Mutants of a minibinder against a Weeksellaceae LD-carboxypeptidase

Target sequence: MIFNLLEGKDIQHTLKPHSLNRKGKAKGRLVGGNLALIYALLGTRYSFDFKDNILFIEEIGESFYALDRMLMSLEMAGAFKKIAGLVVGGMINMGKEKDNKDYEFSFDNFAYELIYNRIERYNFPVIFGF

Starting binder sequence: MLIAEVAIFVGELGYPYMAPDDEYADVANDFLVNPEDDGVEEALKNNEPVEREVTVGDKRYKVVAWRDEEGDVVIRISPLPPQ

Predicted complex (target, then binder):
Amino acid sequence: MIFNLLEGKDIQHTLKPHSLNRKGKAKGRLVGGNLALIYALLGTRYSFDFKDNILFIEEIGESFYALDRMLMSLEMAGAFKKIAGLVVGGMINMGKEKDNKDYEFSFDNFAYELIYNRIERYNFPVIFGF
Amino acid sequence: MLIAEVAIFVGELGYPYMAPDDEYADVANDFLVNPEDDGVEEALKNNEPVEREVTVGDKRYKVVAWRDEEGDVVIRISPLPPQ
Repeated sequence: MIFNLLEGKDIQHTLKPHSLNRKGKAKGRLVGGNLALIYALLGTRYSFDFKDNILFIEEIGESFYALDRMLMSLEMAGAFKKIAGLVVGGMINMGKEKDNKDYEFSFDNFAYELIYNRIERYNFPVIFGF
Repeated sequence: MLIAEVAIFVGELGYPYMAPDDEYADVANDFLVNPEDDGVEEALKNNEPVEREVTVGDKRYKVVAWRDEEGDVVIRISPLPPQ
């Protein structure tokens, strides 16, 4: 709006609460992206740098078994001991298995619960549904 | 390119903030730390806008918060002139 240009820099943010969010504050570089990619690079020279950074993860179309396995691998690689905070983006079309019947209900929110259960013992702030 | 440090903050009520790590992040953190104590939570539950002045360092800001049509909380932070 033209008045904002005359009055200096106003900023505006929409705060979307999620019942699983964990309180706290953190600063760091935002790293990550697709969880399967992060997982695939673990243990290689191209692995994401977790130390003191904010990790962002998102997924589309993964089974809950695969999601849990990838989270376990990140945990065993020490990612959750190293990051300053976690931001979970979309978890979309999750829980599809071979022969699974897709009907009226989405179980995508169960993906967030799986993530919460894996990271619950750590103390960094967590934002879900970003 | 423009790789910025980000700040994330989740207060007691679960309202998340994520933005570039600048003075506005400090203002948002100050505003959101204890929303119950300042009547912010009650006002927002009643769909009433809330306005506060927040000082970070020697700079002053106006913070306005309200609930949008989707039920999400919106905050707007505006710099104020020096005193």

The 83-residue binder paired with two stretches of the LD-carboxypeptidase backbone. Its first strand hydrogen-bonded to target Gly24, Ala26 and Gly28, and its fifth to target Ile11, His13 and Leu15. The site also included a hydrophobic patch (Leu30, Ile54, Val87, Ile127 and Phe130) and several lysines. All structures and outcomes described here were computed, not measured.

Relative to the starting design, I8L/P16L was predicted to strongly disfavor complex formation. Binder Ile8 had nestled among target Ile54, Val87, Pro125 and Ile127, and binder Pro16 against target Leu15, Lys16 and Ile127. The mutant could not be placed reliably. As leucine is also hydrophobic, shape may have mattered at one or both positions.

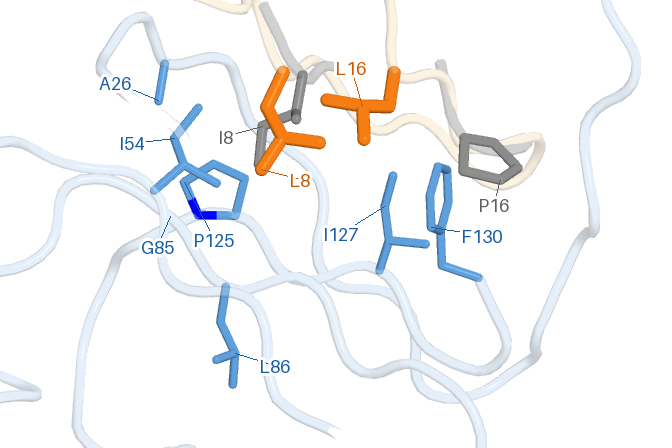
I8L/P16L near target Ile54, Pro125 and Ile127, with old side chains gray, new ones orange and target residues blue. Each close-up shows one of several predicted models, with close polar atoms joined by dashes; the discussion ignores those that don't recur across predictions.

With A4S/M18A, predicted binding improved, and this mutant became the running best. Binder Ala4 had grazed target Leu30, whereas Ser4 had no stable partner. Shortening binder Met18 gave up target Leu30 and Val87 but kept Phe130, and binder Ile75 gained packing against target Leu15. Less bulk may have let the binder settle, although neither mutation was tested alone.

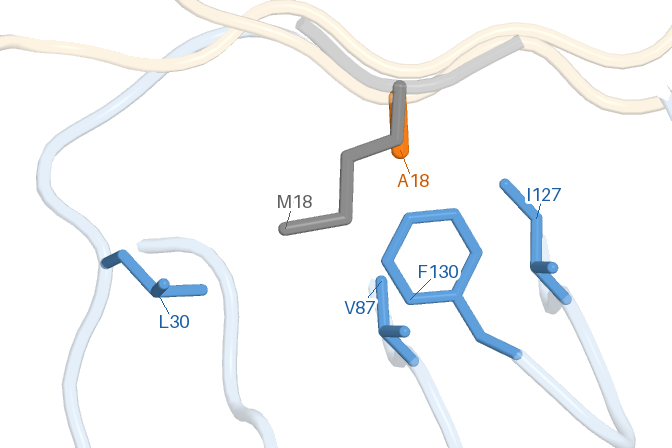
M18A beside target Leu30, Val87, Ile127 and Phe130.

With A18P/R76Q in place, the binder was expected to bind far worse than the running best, and no dependable complex emerged. Proline could have distorted the binder strand facing target Phe130, while glutamine lacked the charge for binder Arg76's salt bridge to target Asp10.

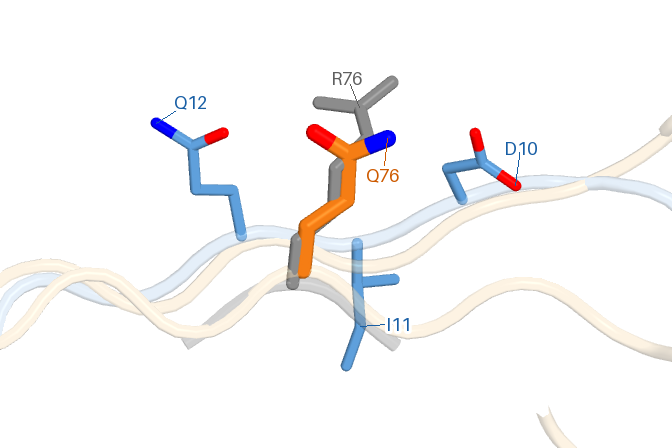
R76Q laid onto the earlier pose, with target Asp10, Ile11 and Gln12.

L2R/F9I appeared in the model to disfavor association strongly. Binder Leu2 had made no lasting contact, whereas Phe9 had rested against target Lys25. Losing a flat ring along the lysine's aliphatic stem was a possible cause, but the mutant's placement was too uncertain to tell.

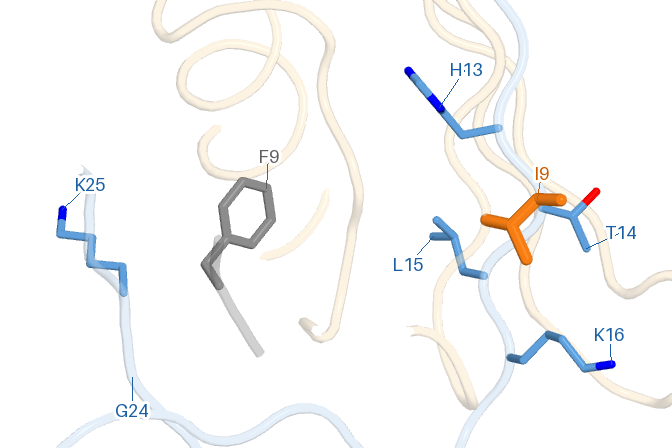
F9I superimposed on the earlier pose, with target residues including Gly24 and Lys25.

When G11E/R76V was introduced, computed binding was severely compromised. The binder shifted, and its Val76 met target Phe130, where arginine had engaged Asp10 and Gln12. Binder Glu11 only brushed target Gly24, and binder Ile8 lost target Gly85 and Val87. New contacts, including a backbone bond from binder Ser4 to target Leu30, apparently did not compensate.

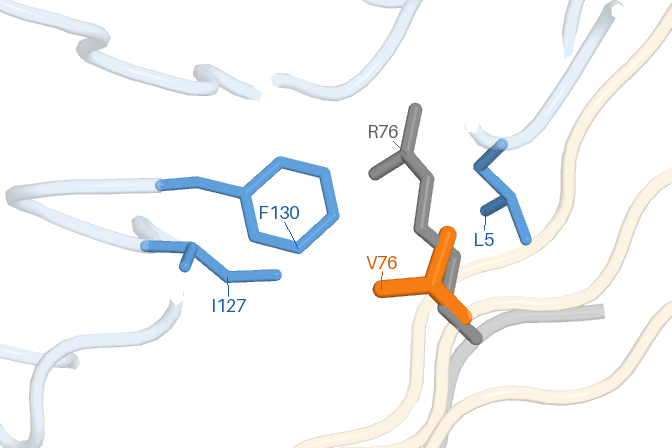
R76V with target Leu5, Ile127 and Phe130, the old binder laid onto the new pose.

The I8W/A18V mutant was predicted to bind far worse, and had no reliable bound arrangement. Tryptophan was probably too large for the target pocket around Ile54 and Val87, although valine also added bulk where binder Ala18 had met target Phe130.

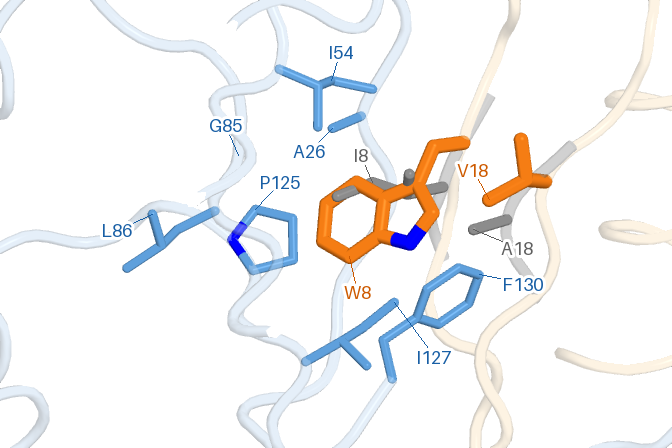
I8W/A18V among target Ile54, Pro125, Ile127 and Phe130.

Against the running best, A7M/A19V greatly disfavored the modelled complex. Both alanines had been at the margin of contact. Binder Met7 now lay against target Lys25 and binder Val19 against target His13, while binder Val10 lost target Asn21. These modest changes did not explain so large a decline.

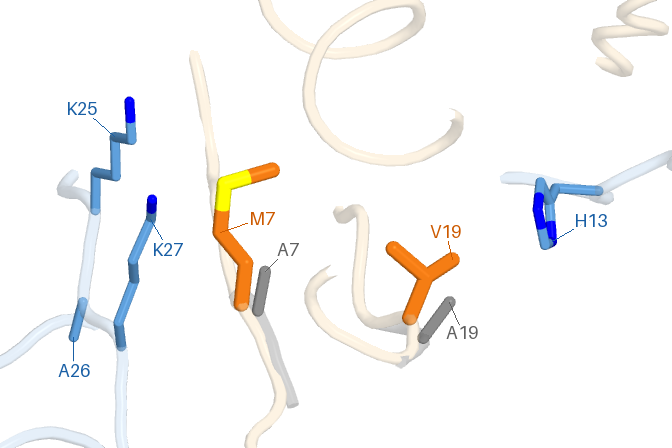
A7M/A19V with target His13, Lys25, Ala26 and Lys27.

After E12D/Y24D, predicted binding was much weaker. Binder Asp12 preserved the salt bridge to target Lys23. Binder Asp24, however, lacked the tyrosine's hydrogen bond to the target Lys9 backbone and its packing against Ile11. Binder Pro79 and Ile77 also lost their packing on those residues, suggesting that this end of the interface had loosened.

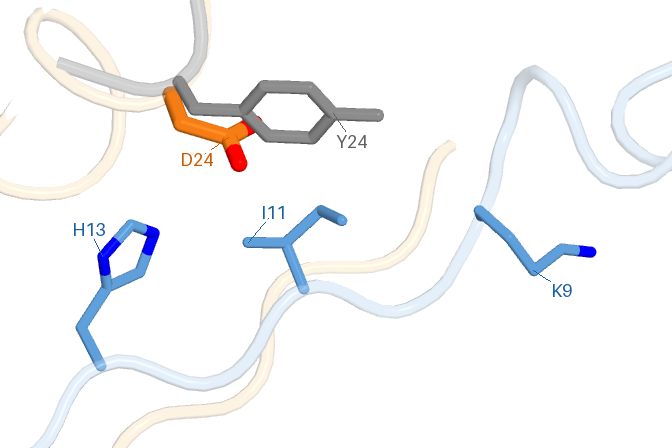
Y24D beside target Lys9, Ile11 and His13.

Carrying R76Q/S78P, the binder was expected to bind far less well, and its position was unresolved. Binder Arg76 and Ser78 had both held target Asp10, by a salt bridge and a hydrogen bond respectively. The mutations removed the charge and the hydroxyl, and proline may also have strained the fifth strand.

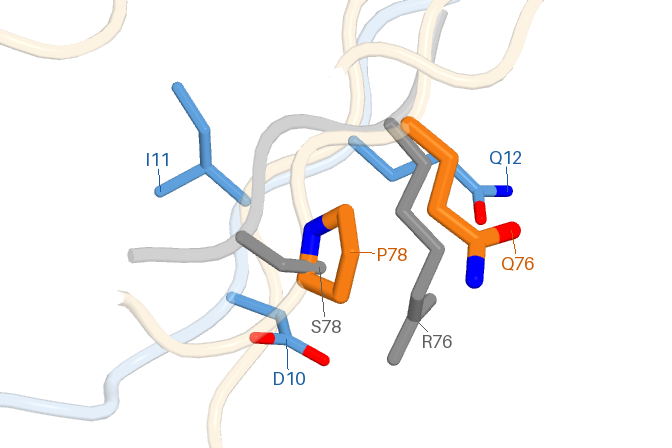
R76Q/S78P overlaid on the earlier pose, with target Asp10, Ile11 and Gln12.

G11P/P16A was computed to disfavor complex formation heavily, leaving no trustworthy pose. Binder Gly11 had scarcely reached target Lys23, but proline there could have restricted the backbone. Alanine at binder position 16 offered less surface to target Leu15, Lys16 and Ile127 than the original ring.

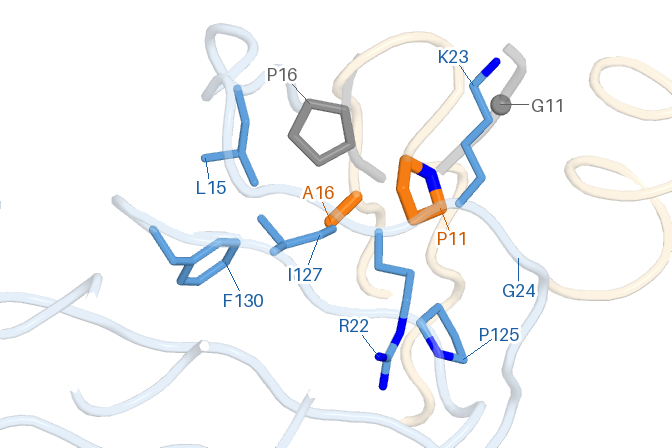
G11P/P16A with target Leu15, Lys23, Gly24 and Ile127.

With I3V/V10T, modelled binding fell sharply. Binder Val3 made only a glancing contact with target Arg29. Binder Thr10 kept the backbone bond to target Gly24 but lost valine's packing against Asn21, Arg22, Lys23 and Ile127. Threonine resembles valine in shape, so its hydroxyl may have been unwelcome there.

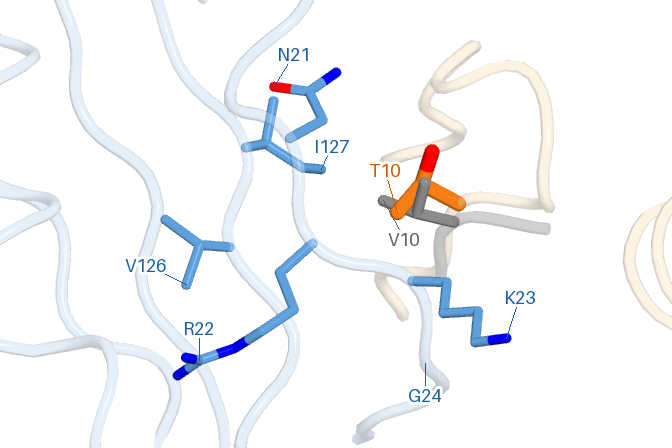
V10T among target Asn21, Arg22, Lys23, Gly24 and Ile127.

With I8M/A19S in place, predicted affinity was far lower. Binder Met8 retained the isoleucine's contacts and added target Val126, while binder Ser19, like alanine, only skimmed target His13. Binder Val6 and Val10 lost target Leu30 and Asn21 respectively, so the longer, more flexible methionine may have unsettled its strand.

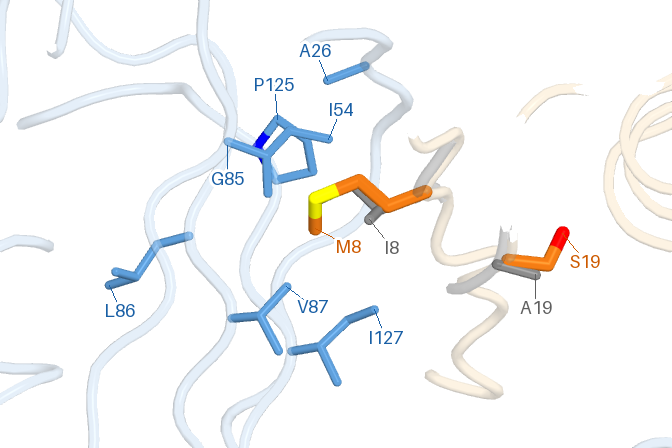
I8M/A19S with target Ile54, Val87, Pro125 and Ile127.

Relative to the running best, V6F/L32K was predicted to disfavor association, plainly but less severely. Binder Phe6 kept valine's target partners Gly28, Leu30 and Ile54, whereas binder Lys32 largely gave up leucine's contact with target Leu15. Binder Val10 also lost target Asn21. Either a crowded ring or a charge beside a nonpolar residue could have outweighed a new salt bridge from binder Asp26 to target Lys27.

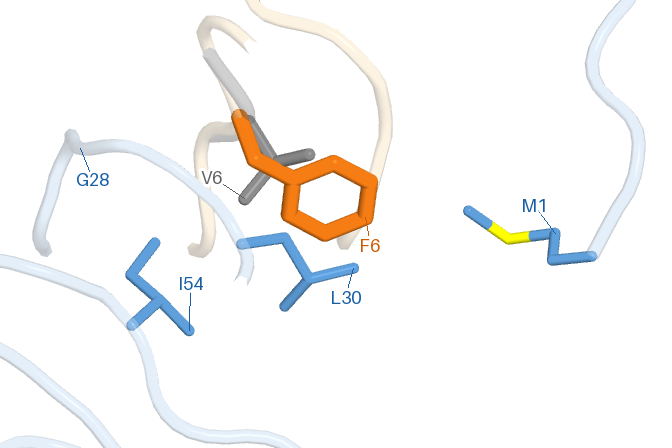
V6F beside target Gly28, Leu30 and Ile54.

When W66L/I75Y was made, computed binding was badly impaired. Binder Leu66 lost the tryptophan's contact with target Gln12. Binder Tyr75 formed a backbone bond with target Leu15, where isoleucine had paired with His13, suggesting altered strand pairing. Binder Pro16 also came away from target Leu15.

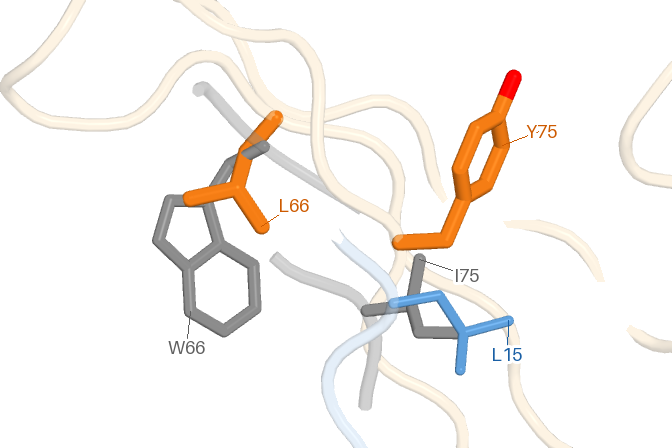
W66L/I75Y with target Leu15, the old binder superimposed on the new pose.

The I3M/R76L mutant was expected to bind far worse. Binder Met3 hardly reached target Arg29 and Leu30. As with valine earlier, leucine at binder position 76 lay against target Phe130 in a shifted pose, without the Asp10 salt bridge. The recurrence suggested that a hydrophobic residue here encouraged a poorer arrangement.

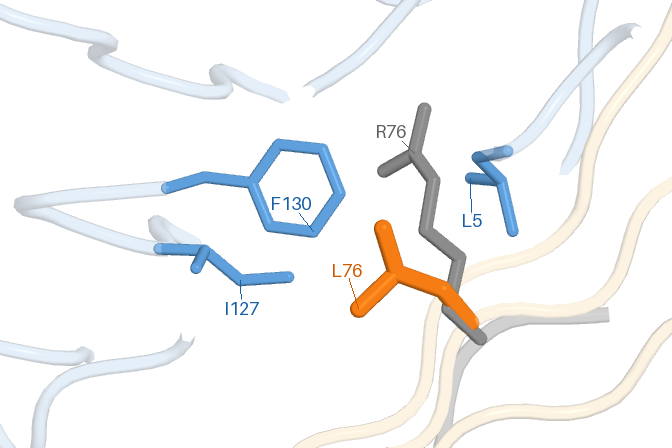
R76L with target Leu5, Ile127 and Phe130, the old binder overlaid on the new pose.

E5P/I75L strongly disfavored the predicted complex, which had no well-defined geometry. Binder Glu5 had touched target Gly28, and binder Ile75 had engaged target His13 and Leu15. Proline lacks a backbone NH and leucine favors strands less than isoleucine, so either paired strand might have suffered.

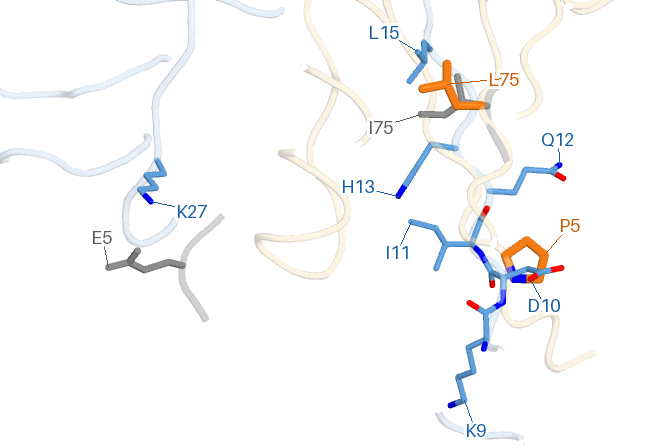
E5P/I75L laid onto the earlier pose, with target Ile11, His13, Leu15 and Lys27.

After P16V/I77L, modelled binding was greatly reduced, and no credible pose remained. Binder Ile77 had both paired with and packed against target Ile11. Binder Pro16 had now been exchanged for leucine, alanine and valine with similar results, hinting that its ring suited target Leu15 and Ile127, although a second mutation was always present.

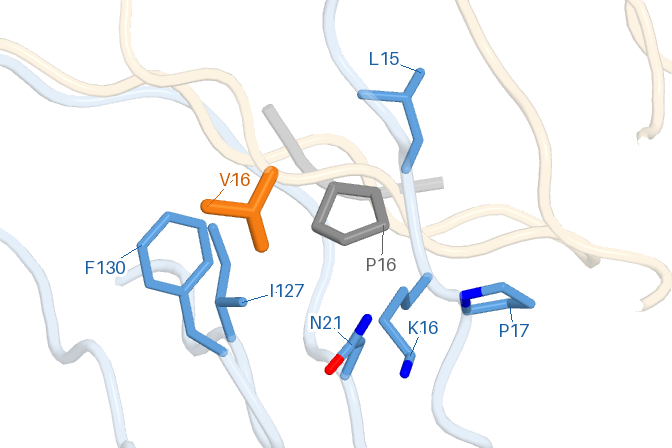
P16V superimposed on the earlier pose, with target Leu15, Lys16 and Ile127.

With Y17D/N29Q in place, the binder was predicted to bind far worse and could not be positioned with confidence. Binder Tyr17 had leaned on target His13, while binder Asn29 had only grazed target Lys25. Trading an aromatic ring for aspartate, a poor strand former, seemed the likelier cause.

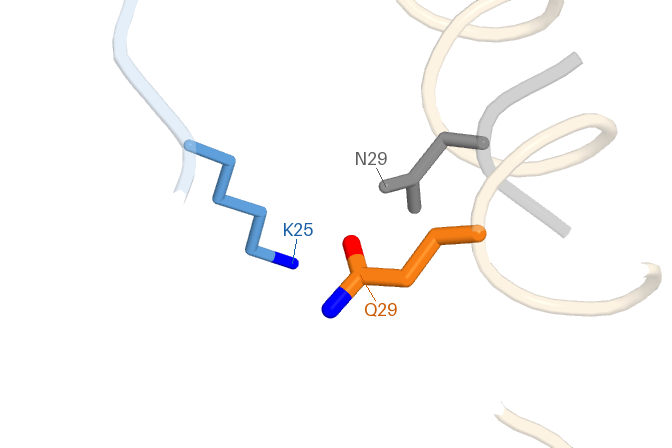
N29Q overlaid on the earlier pose, with target Lys25.

Relative to the running best, Y15L/N29Y was predicted to favor complex formation, and both mutations were kept. Binder Leu15 maintained the packing against target Leu15 and Pro17. Binder Tyr29 now rested on target Lys25, plausibly laying its ring along the lysine's stem. Binder Ile75 gained packing on target His13, while binder Leu32 and Trp66 lost target Leu15 and Gln12 respectively. The two mutations' contributions could not be separated.

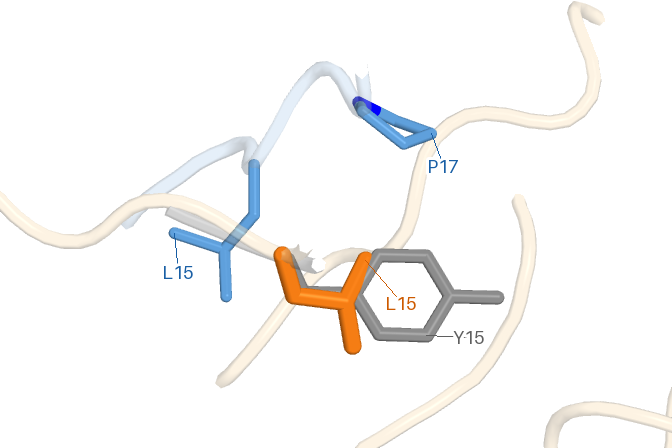
Binder mutation Y15L beside target Leu15 and Pro17.

The best design overall was A4S/Y15L/M18A/N29Y, with a confidently modelled interface and far better predicted binding than the start.

Final binder sequence: MLISEVAIFVGELGLPYAAPDDEYADVAYDFLVNPEDDGVEEALKNNEPVEREVTVGDKRYKVVAWRDEEGDVVIRISPLPPQ

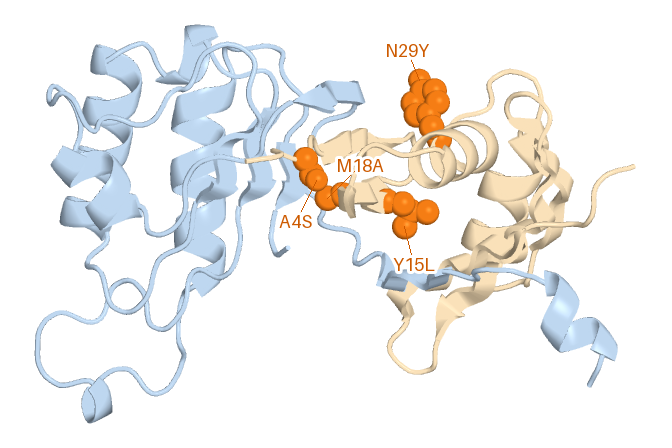
The final complex, with the target pale blue, the binder pale orange and side chains differing from the start as orange spheres.

The predictions favored a binder that paired with the target backbone through positions 6, 8 and 10 and positions 73, 75 and 77, each bearing valine or isoleucine. Binder Ile8, Val10 and Pro16 converged on target Ile127. The preferred design also had a small residue at position 18 against target Phe130, leucine at 15 against target Leu15 and Pro17, and aromatic rings at 9 and 29 (target Lys25), 17 (target His13) and 24 (target Ile11). Acidic residues at binder positions 12, 21 and 72 matched target lysines. Keeping binder Arg76 was favored too, although its earlier bridge to target Asp10 was not among the final contacts.

Because mutations came in pairs, these preferences remained inferences. The predictions argued against new prolines in or beside the strands, polar replacements for binder Val10, aspartate in place of the contacting tyrosines, hydrophobic residues at binder position 76, and even conservative changes to binder Ile8.